# A helical minibinder against a bacterial DM2 domain-containing protein

The starting design is an 83-residue minibinder that rests its first two helices, and the loop between them, against a bacterial DM2 domain-containing protein. All structures and binding outcomes described here are computed, and none has been measured.

Target sequence, possibly one domain of the full protein: MANSALNQKLTPSRKLADVLGSSDPVSRAEAVKGLWDYVKKQDLQNPENRREILADDKLRPLFGKDKISMFEVGGIINSNLEGSKKSSGKKAA

Starting binder: SEEEEEEEEAERAYRATKFAMENFLIYLESGDDEDDPEELFEIANELRIRLRAVAEKLEDPKKIRRLRRLYRRILRAIARKMQ

In silico complex, binder last:
Amino acid sequence: MANSALNQKLTPSRKLADVLGSSDPVSRAEAVKGLWDYVKKQDLQNPENRREILADDKLRPLFGKDKISMFEVGGIINSNLEGSKKSSGKKAA
Amino acid sequence: SEEEEEEEEAERAYRATKFAMENFLIYLESGDDEDDPEELFEIANELRIRLRAVAEKLEDPKKIRRLRRLYRRILRAIARKMQ
């Protein structure tokens, strides 16, 4: 049987794994669900505009800024689910 | 070229809109949210506007049908939360 791109499990980046609570490979849908579970548990939606997710200390490195629109989640997840991710990601410090 | 850049932009907008709709479906399926249904429909409407913008640029009816199918799923998910 052919593997589906929708079911493909990929290794999360360290930033994403911290949010998900696991470094185990996940699909894109599982990563999105895990992010939303975290956001809702921490109550990080802007009450005046619930499209916006406000970054806490864990989300700030993942988002790269203080807030994002929920419409940006897909791009952020895709950038943090790559099977060829290298371990040398500590250039910014 | 200008034609390649416009085609790439349309494909990027399609993928961004598709991902946003899929993400919102997952958000709606979380189950314990206190969101006001009016706010959920406002978010859905913003996605519908993005769908229309993609439909004006992209000439691939299969991709547009996929977005319309996702949008209908979103509306059903919101309606389900109201019941």

On binder helix 1, F19 lies against target R28, G74 and N78, while N23 hydrogen-bonds to target W36 and the backbone of M70. Binder I26 covers target A29, V32 and K33, and binder Y27 meets target W36, K40 and Q45. In the binder's loop, D35 forms a salt bridge with target R50. From helix 2, I43, E46, L47 and the binder's own R50 gather around target F71.

Each candidate is built on the current lead, initially this design, and compared with it.

## Helix 1 against the target helices

The first candidate, F19V + I26S, is strongly disfavored by the calculation. Valine removes the ring that lay against target R28, G74 and N78, and serine puts a small polar group where isoleucine covered target A29, V32 and K33. The binder can no longer be placed reliably. Lost hydrophobic surface is a likely cause, though the substitutions cannot be judged separately.

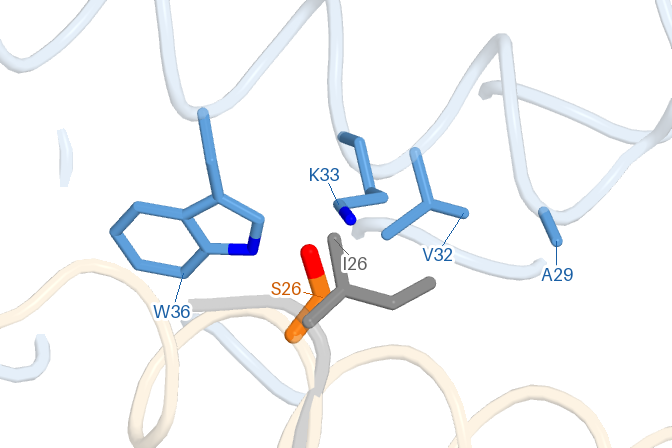
Binder I26S beside target A29, V32, K33 and W36, with the old side chain in gray, the new one in orange and target residues in blue. Dashes in these pictures mark polar contacts in a single prediction; the description keeps to bonds found in a majority of the models.

With I26Y alone, predicted affinity falls steeply. Again there is no trustworthy pose from which to read new contacts. The patch formed by target A29, V32 and K33 probably suits a compact aliphatic side chain better than a large ring with a polar tip.

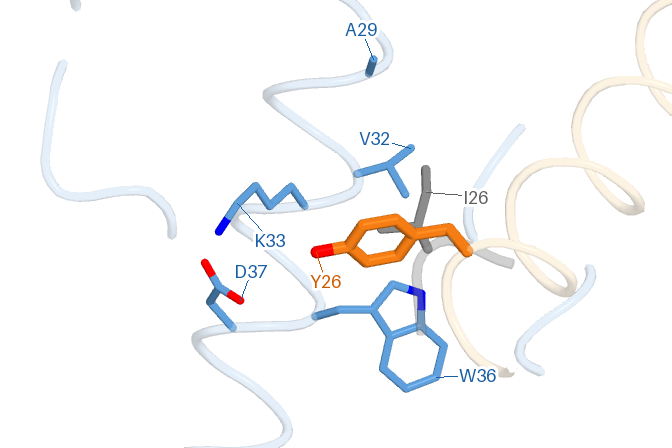
Binder I26Y with target A29, V32, K33, W36 and D37.

## Helix 2 and the connecting loop

E39H + L47V leaves predicted binding about the same, and the lead is unchanged. The glutamate at 39 only grazes target R50, and histidine makes similarly faint contact with target N49, R50 and R51. Valine at 47 still reaches target F71, as leucine did. Binder N23 loses its hydrogen bonds to the target, with no evident net cost.

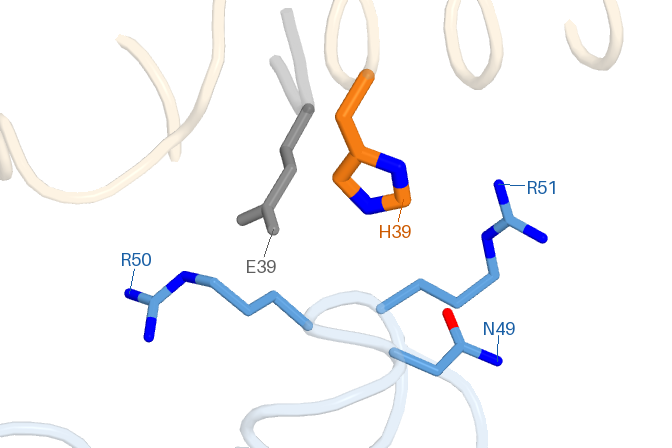
Binder E39H near target N49, R50 and R51.

The predicted effect of D35H + I43M is negative. Histidine gives up the aspartate's salt bridge to target R50 and finds no lasting partner. Methionine keeps the isoleucine's contacts with target R51, M70 and F71 and adds R50, but binder E46 loses its bridge to target R51, and binder Y27 its packing against target Q45. The missing charge pairs may explain the result, and either substitution could contribute.

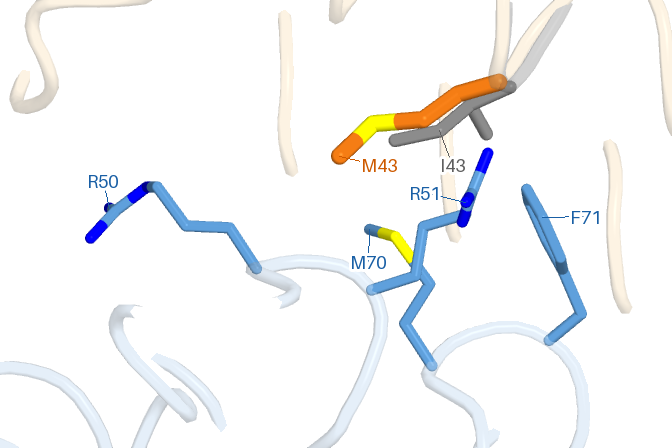
Binder I43M with target R50, R51, M70 and F71, the old binder superimposed on the new pose.

With E34K + E42S, the modelled interface improves, and this candidate becomes the current lead. Loop position 34, previously without a stable contact, now forms a salt bridge with target D43. On helix 2, serine hydrogen-bonds to target R51, which the glutamate only brushed. Either new polar interaction could account for the gain.

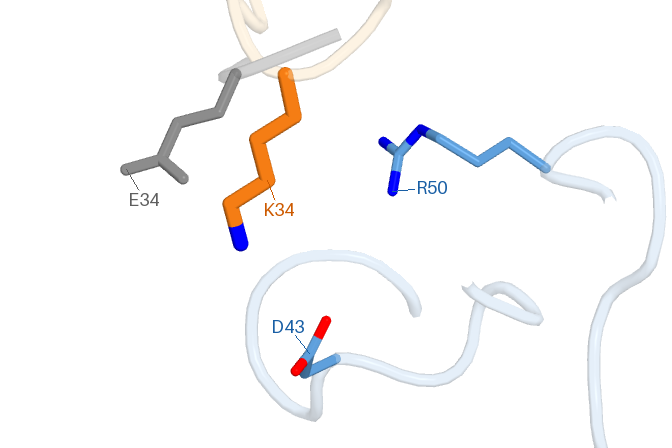
Binder E34K with target D43 and R50.

D35A + I43T + R50E gives a much poorer predicted binder. Alanine cannot form the salt bridge to target R50. Threonine, smaller and more polar than isoleucine, keeps target F71 but loses R51 and M70, while glutamate at binder position 50 abandons the arginine's packing against target F71. The recently gained bonds from binder K34 and S42 also vanish, so the damage is too widespread to assign to one substitution.

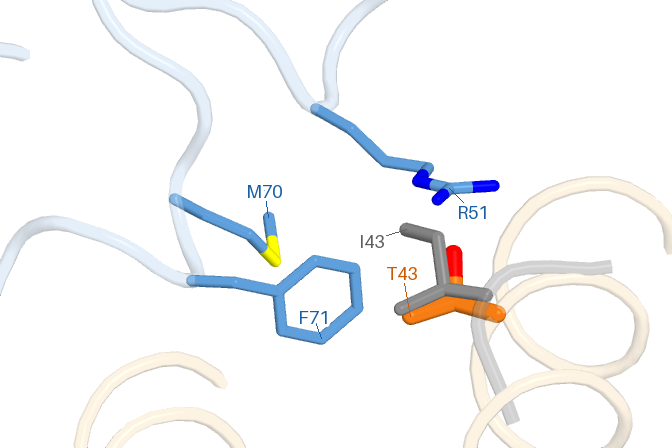
Binder I43T with target R51, M70 and F71.

D35E by itself is disfavored by the calculation. Glutamate forms a salt bridge with target R50 just as aspartate does, so the contacts do not explain the difference. Its extra methylene may make the bridge more costly to hold in position.

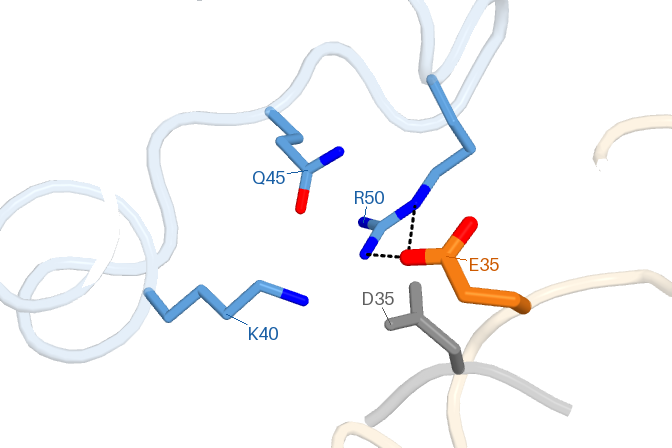
Binder D35E with target K40, Q45 and R50.

## The surface around target W36

Predicted affinity rises sharply with I26V + S30M + E39F, and all three pass into the current lead. Valine keeps a branched hydrophobic group against target V32 and K33. Where serine touched target K40, methionine stretches across target K33, W36 and D37. Phenylalanine at 39 lies against both target R50 and R51, whereas glutamate packed against only the former.

Elsewhere, binder Y27 gains a hydrogen bond to target K40 and binder K34 settles against target R50, although binder S42 loses its bond to target R51. Broader packing is a plausible source of the gain, since lysine and arginine offer long carbon stems as well as charges. No single substitution can be credited.

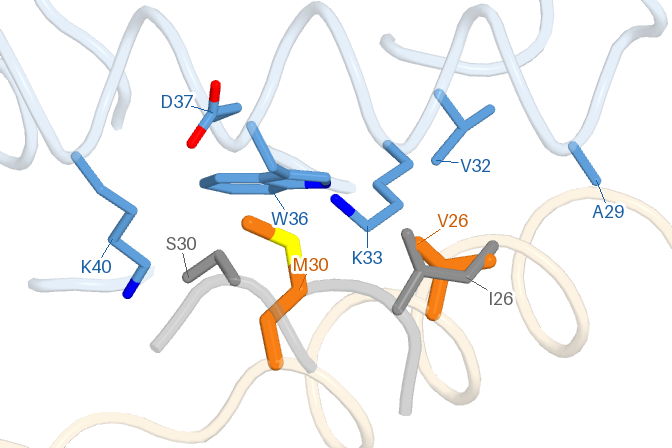
Binder I26V and S30M with target A29, V32, K33, W36, D37 and K40.

Y27E has a large negative effect on predicted binding. In the lead, the tyrosine sits against target W36, K40, Q45 and M70 and hydrogen-bonds to K40 and Q45. Glutamate replaces all this with a salt bridge to target K40, and nearby binder M30 loses target W36 and D37. A complementary charge appears to be poor compensation for the ring's packing.

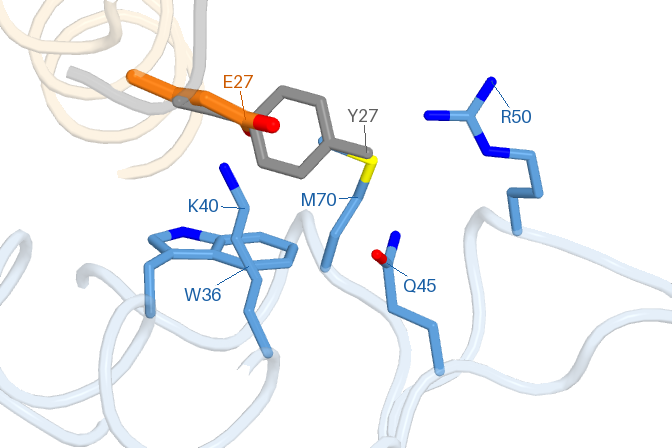
Binder Y27E with target W36, K40, Q45, R50 and M70.

With Y27I, the modelled interface also deteriorates severely. Isoleucine retains only target W36 from the tyrosine's partners. Binder E46 gains a bridge to target R51, but binder D32 and K34 lose theirs to target R50 and D43, respectively. Hydrophobicity alone seems insufficient here, perhaps because a short, branched side chain cannot span the site.

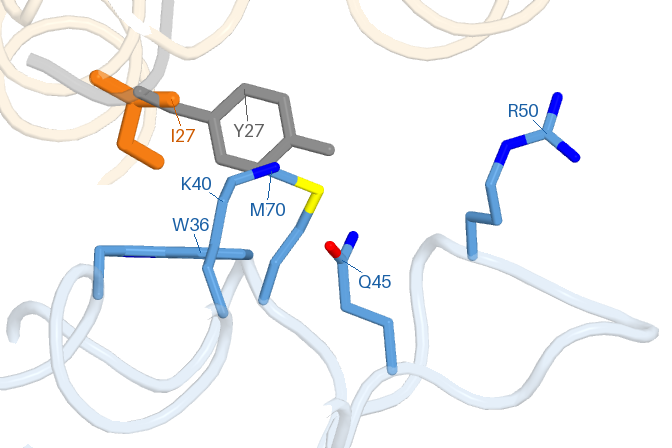
Binder Y27I among target W36, K40, Q45, R50 and M70.

## The binding face and its surroundings

L40N + F41L + R66H yields a poorer predicted binder. Positions 40 and 41 on helix 2 and position 66 on helix 3 have no persistent target contact before or after. Even so, binder Y27 loses its hydrogen bonds and its packing against target Q45, while binder D36 and F39 pick up target R50 and M70, respectively. The substitutions may act indirectly, by altering how the binder's helices fit together.

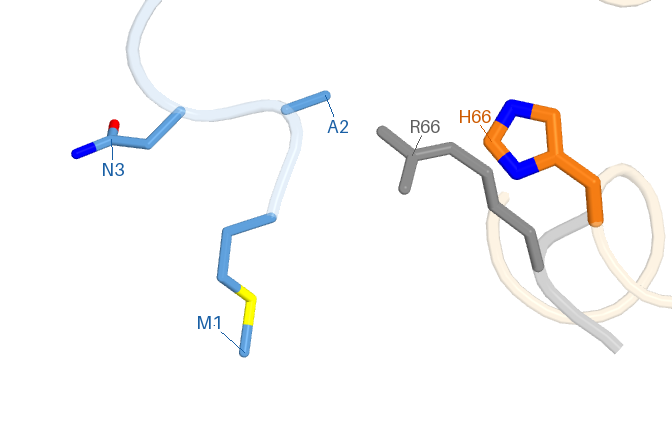
Binder R66H with target M1, A2 and N3.

Predicted affinity falls with Y27K, though less than with glutamate or isoleucine. Lysine still lies against target W36 and M70 and hydrogen-bonds to target Q45, so its long chain and polar tip seem to imitate part of the tyrosine. However, it loses target K40 and places a positive charge near target R50, which probably adds repulsion.

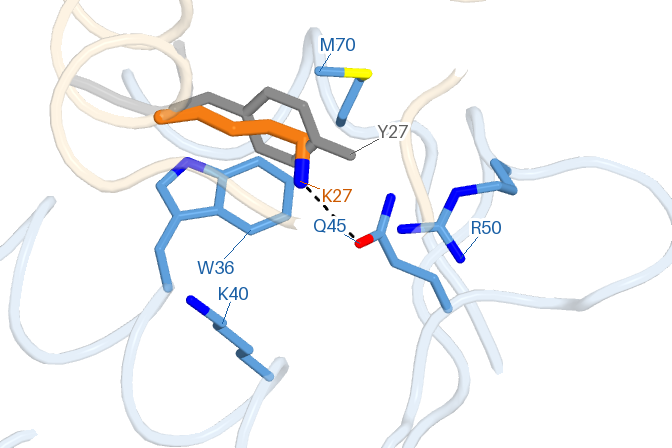
Binder Y27K with target W36, K40, Q45, R50 and M70.

The calculation strongly disfavors D35Y. The salt bridge to target R50 disappears, and tyrosine makes no stable contact in return. Binder Y27 loses its hydrogen bond to target K40, binder D32 its packing on that lysine, and binder K34 its bridge to target D43. A bulky neutral residue here may unsettle the whole loop.

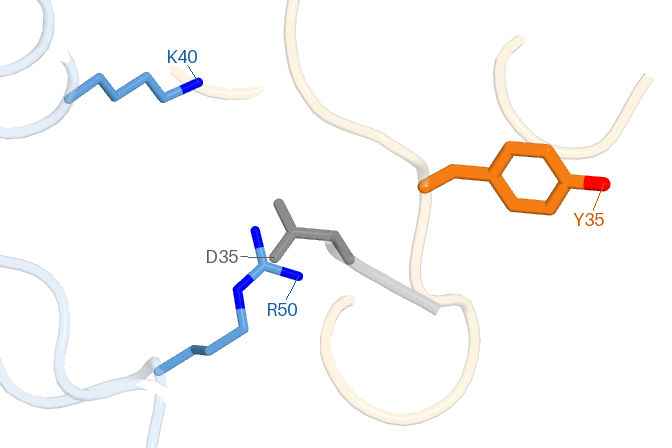
Binder D35Y with target K40 and R50.

For Y27F, the predicted effect is negative. Phenylalanine preserves the packing against target W36, K40 and M70, but has no hydroxyl for the hydrogen bonds to target K40 and Q45. Binder S42 regains its bond to target R51 without making up the difference. This comparison suggests that the hydroxyl has value of its own. The milder losses at position 27, with phenylalanine and lysine, both retain target W36 and M70 together.

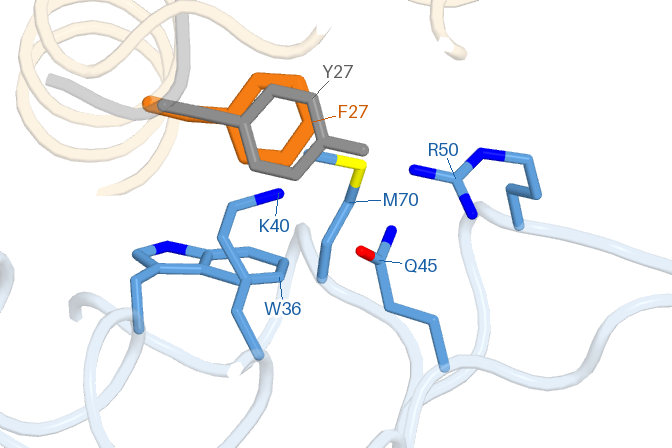
Binder Y27F beside target W36, K40, Q45, R50 and M70.

K18M makes a better predicted binder and joins the current lead. Neither lysine nor methionine at this helix 1 position holds a contact with the target, so the contacts offer no explanation. Methionine might stabilize the helix or remove an unhelpful charge near a basic target, but both ideas are conjecture.

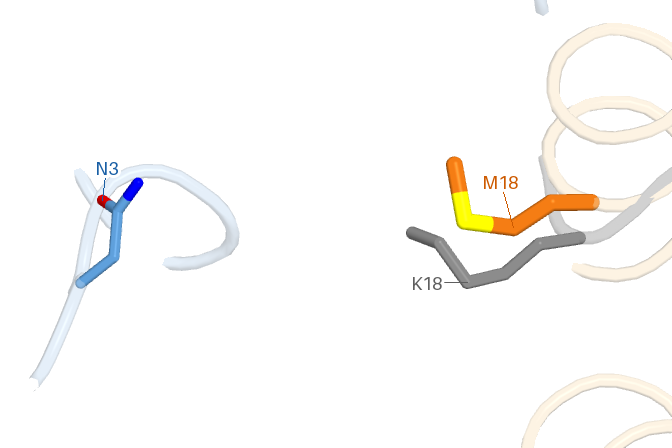
Binder K18M with target N3.

When D35E is applied to this newer lead, the modelled interface again deteriorates. The bridge to target R50 survives, but binder D32 loses its bridges to target K40 and R50, and binder K34 no longer rests on that arginine. The longer acid may satisfy its own partner at the expense of its neighbors.

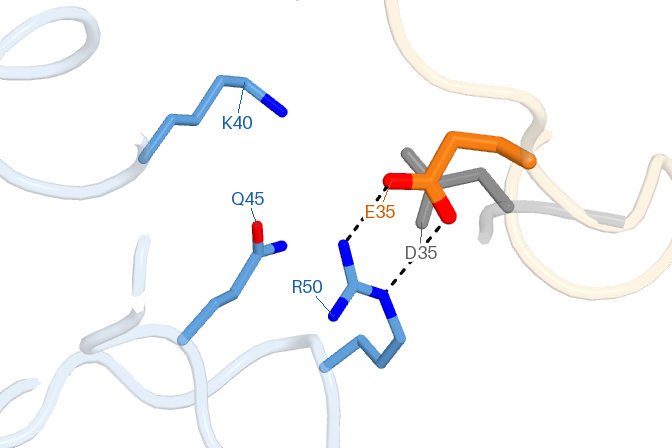
Binder D35E beside target K40, Q45 and R50.

T17V + E29A is essentially neutral in the calculation and is not carried forward. Both helix 1 positions lack regular target contact with either the old or the new side chains. That is consistent with a pair of polar-to-nonpolar changes making little difference.

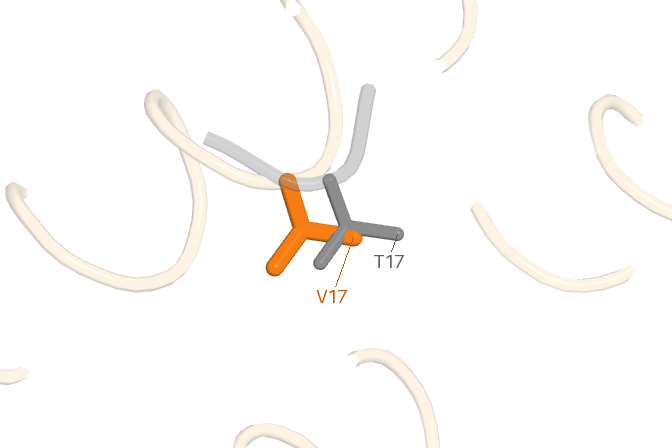
Binder T17V, with no target residue near enough to draw.

With D35S, predicted affinity falls. Serine is small and polar but uncharged, and it loses the aspartate's hold on target R50. Binder D32 also loses its bridge to that arginine and binder K34 its packing there, while binder F24 gains contact with target M70. Together with the glutamate results, this suggests that position 35 depends on both charge and length.

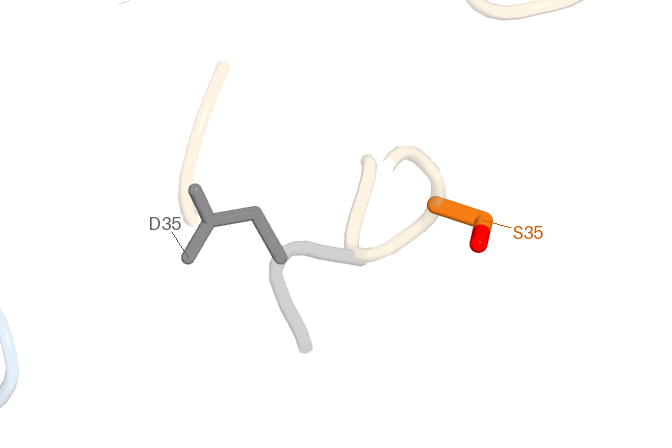
Binder D35S, with the old binder superimposed on the new pose and no target residue near enough to draw.

## The whole interface

The best design carries K18M + I26V + S30M + E34K + E39F + E42S. It is a far better predicted binder than the starting design, and its interface is modelled with confidence.

Final binder: SEEEEEEEEAERAYRATMFAMENFLVYLEMGDDKDDPEFLFSIANELRIRLRAVAEKLEDPKKIRRLRRLYRRILRAIARKMQ

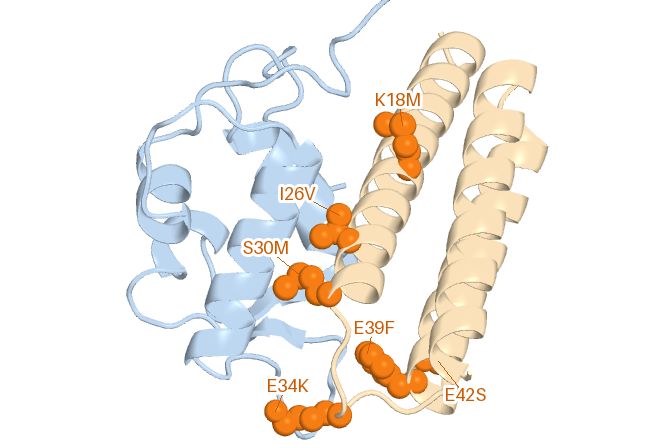
The final complex, with the target in pale blue, the binder in pale orange and side chains that differ from the start as orange spheres.

On binder helix 1, the predictions favor tyrosine at 27, with its ring against target W36 and M70 and its hydroxyl bonded to target K40 and Q45. Position 26 suits a compact aliphatic residue, isoleucine or valine, against target A29, V32 and K33. Binder V26 is favored as part of a set with M30, lying across target W36, and F39 on helix 2, against target R50 and R51. Methionine at 18 is favored for reasons the contacts leave open.

Binder F19 and N23 remain in the interface, and binder A20, I43, E46, L47 and R50 surround target F71. None was changed alone, so their individual importance is less certain.

In and near the loop, the predictions favor aspartate at 35, paired with target R50 and accompanied by binder D32. Lysine at 34 and serine at 42 are favored together, although the lysine's bridge to target D43 is absent from the final model.

The predictions argue against replacing binder Y27 or D35, even with close relatives, and against tyrosine at 26. They also disfavor shrinking positions 19 and 26 together, or stripping contacts from helix 2 and the loop at once. Overall, they favor broad hydrophobic packing from the helices, joined by a loop whose short acidic side chains meet the target's basic residues.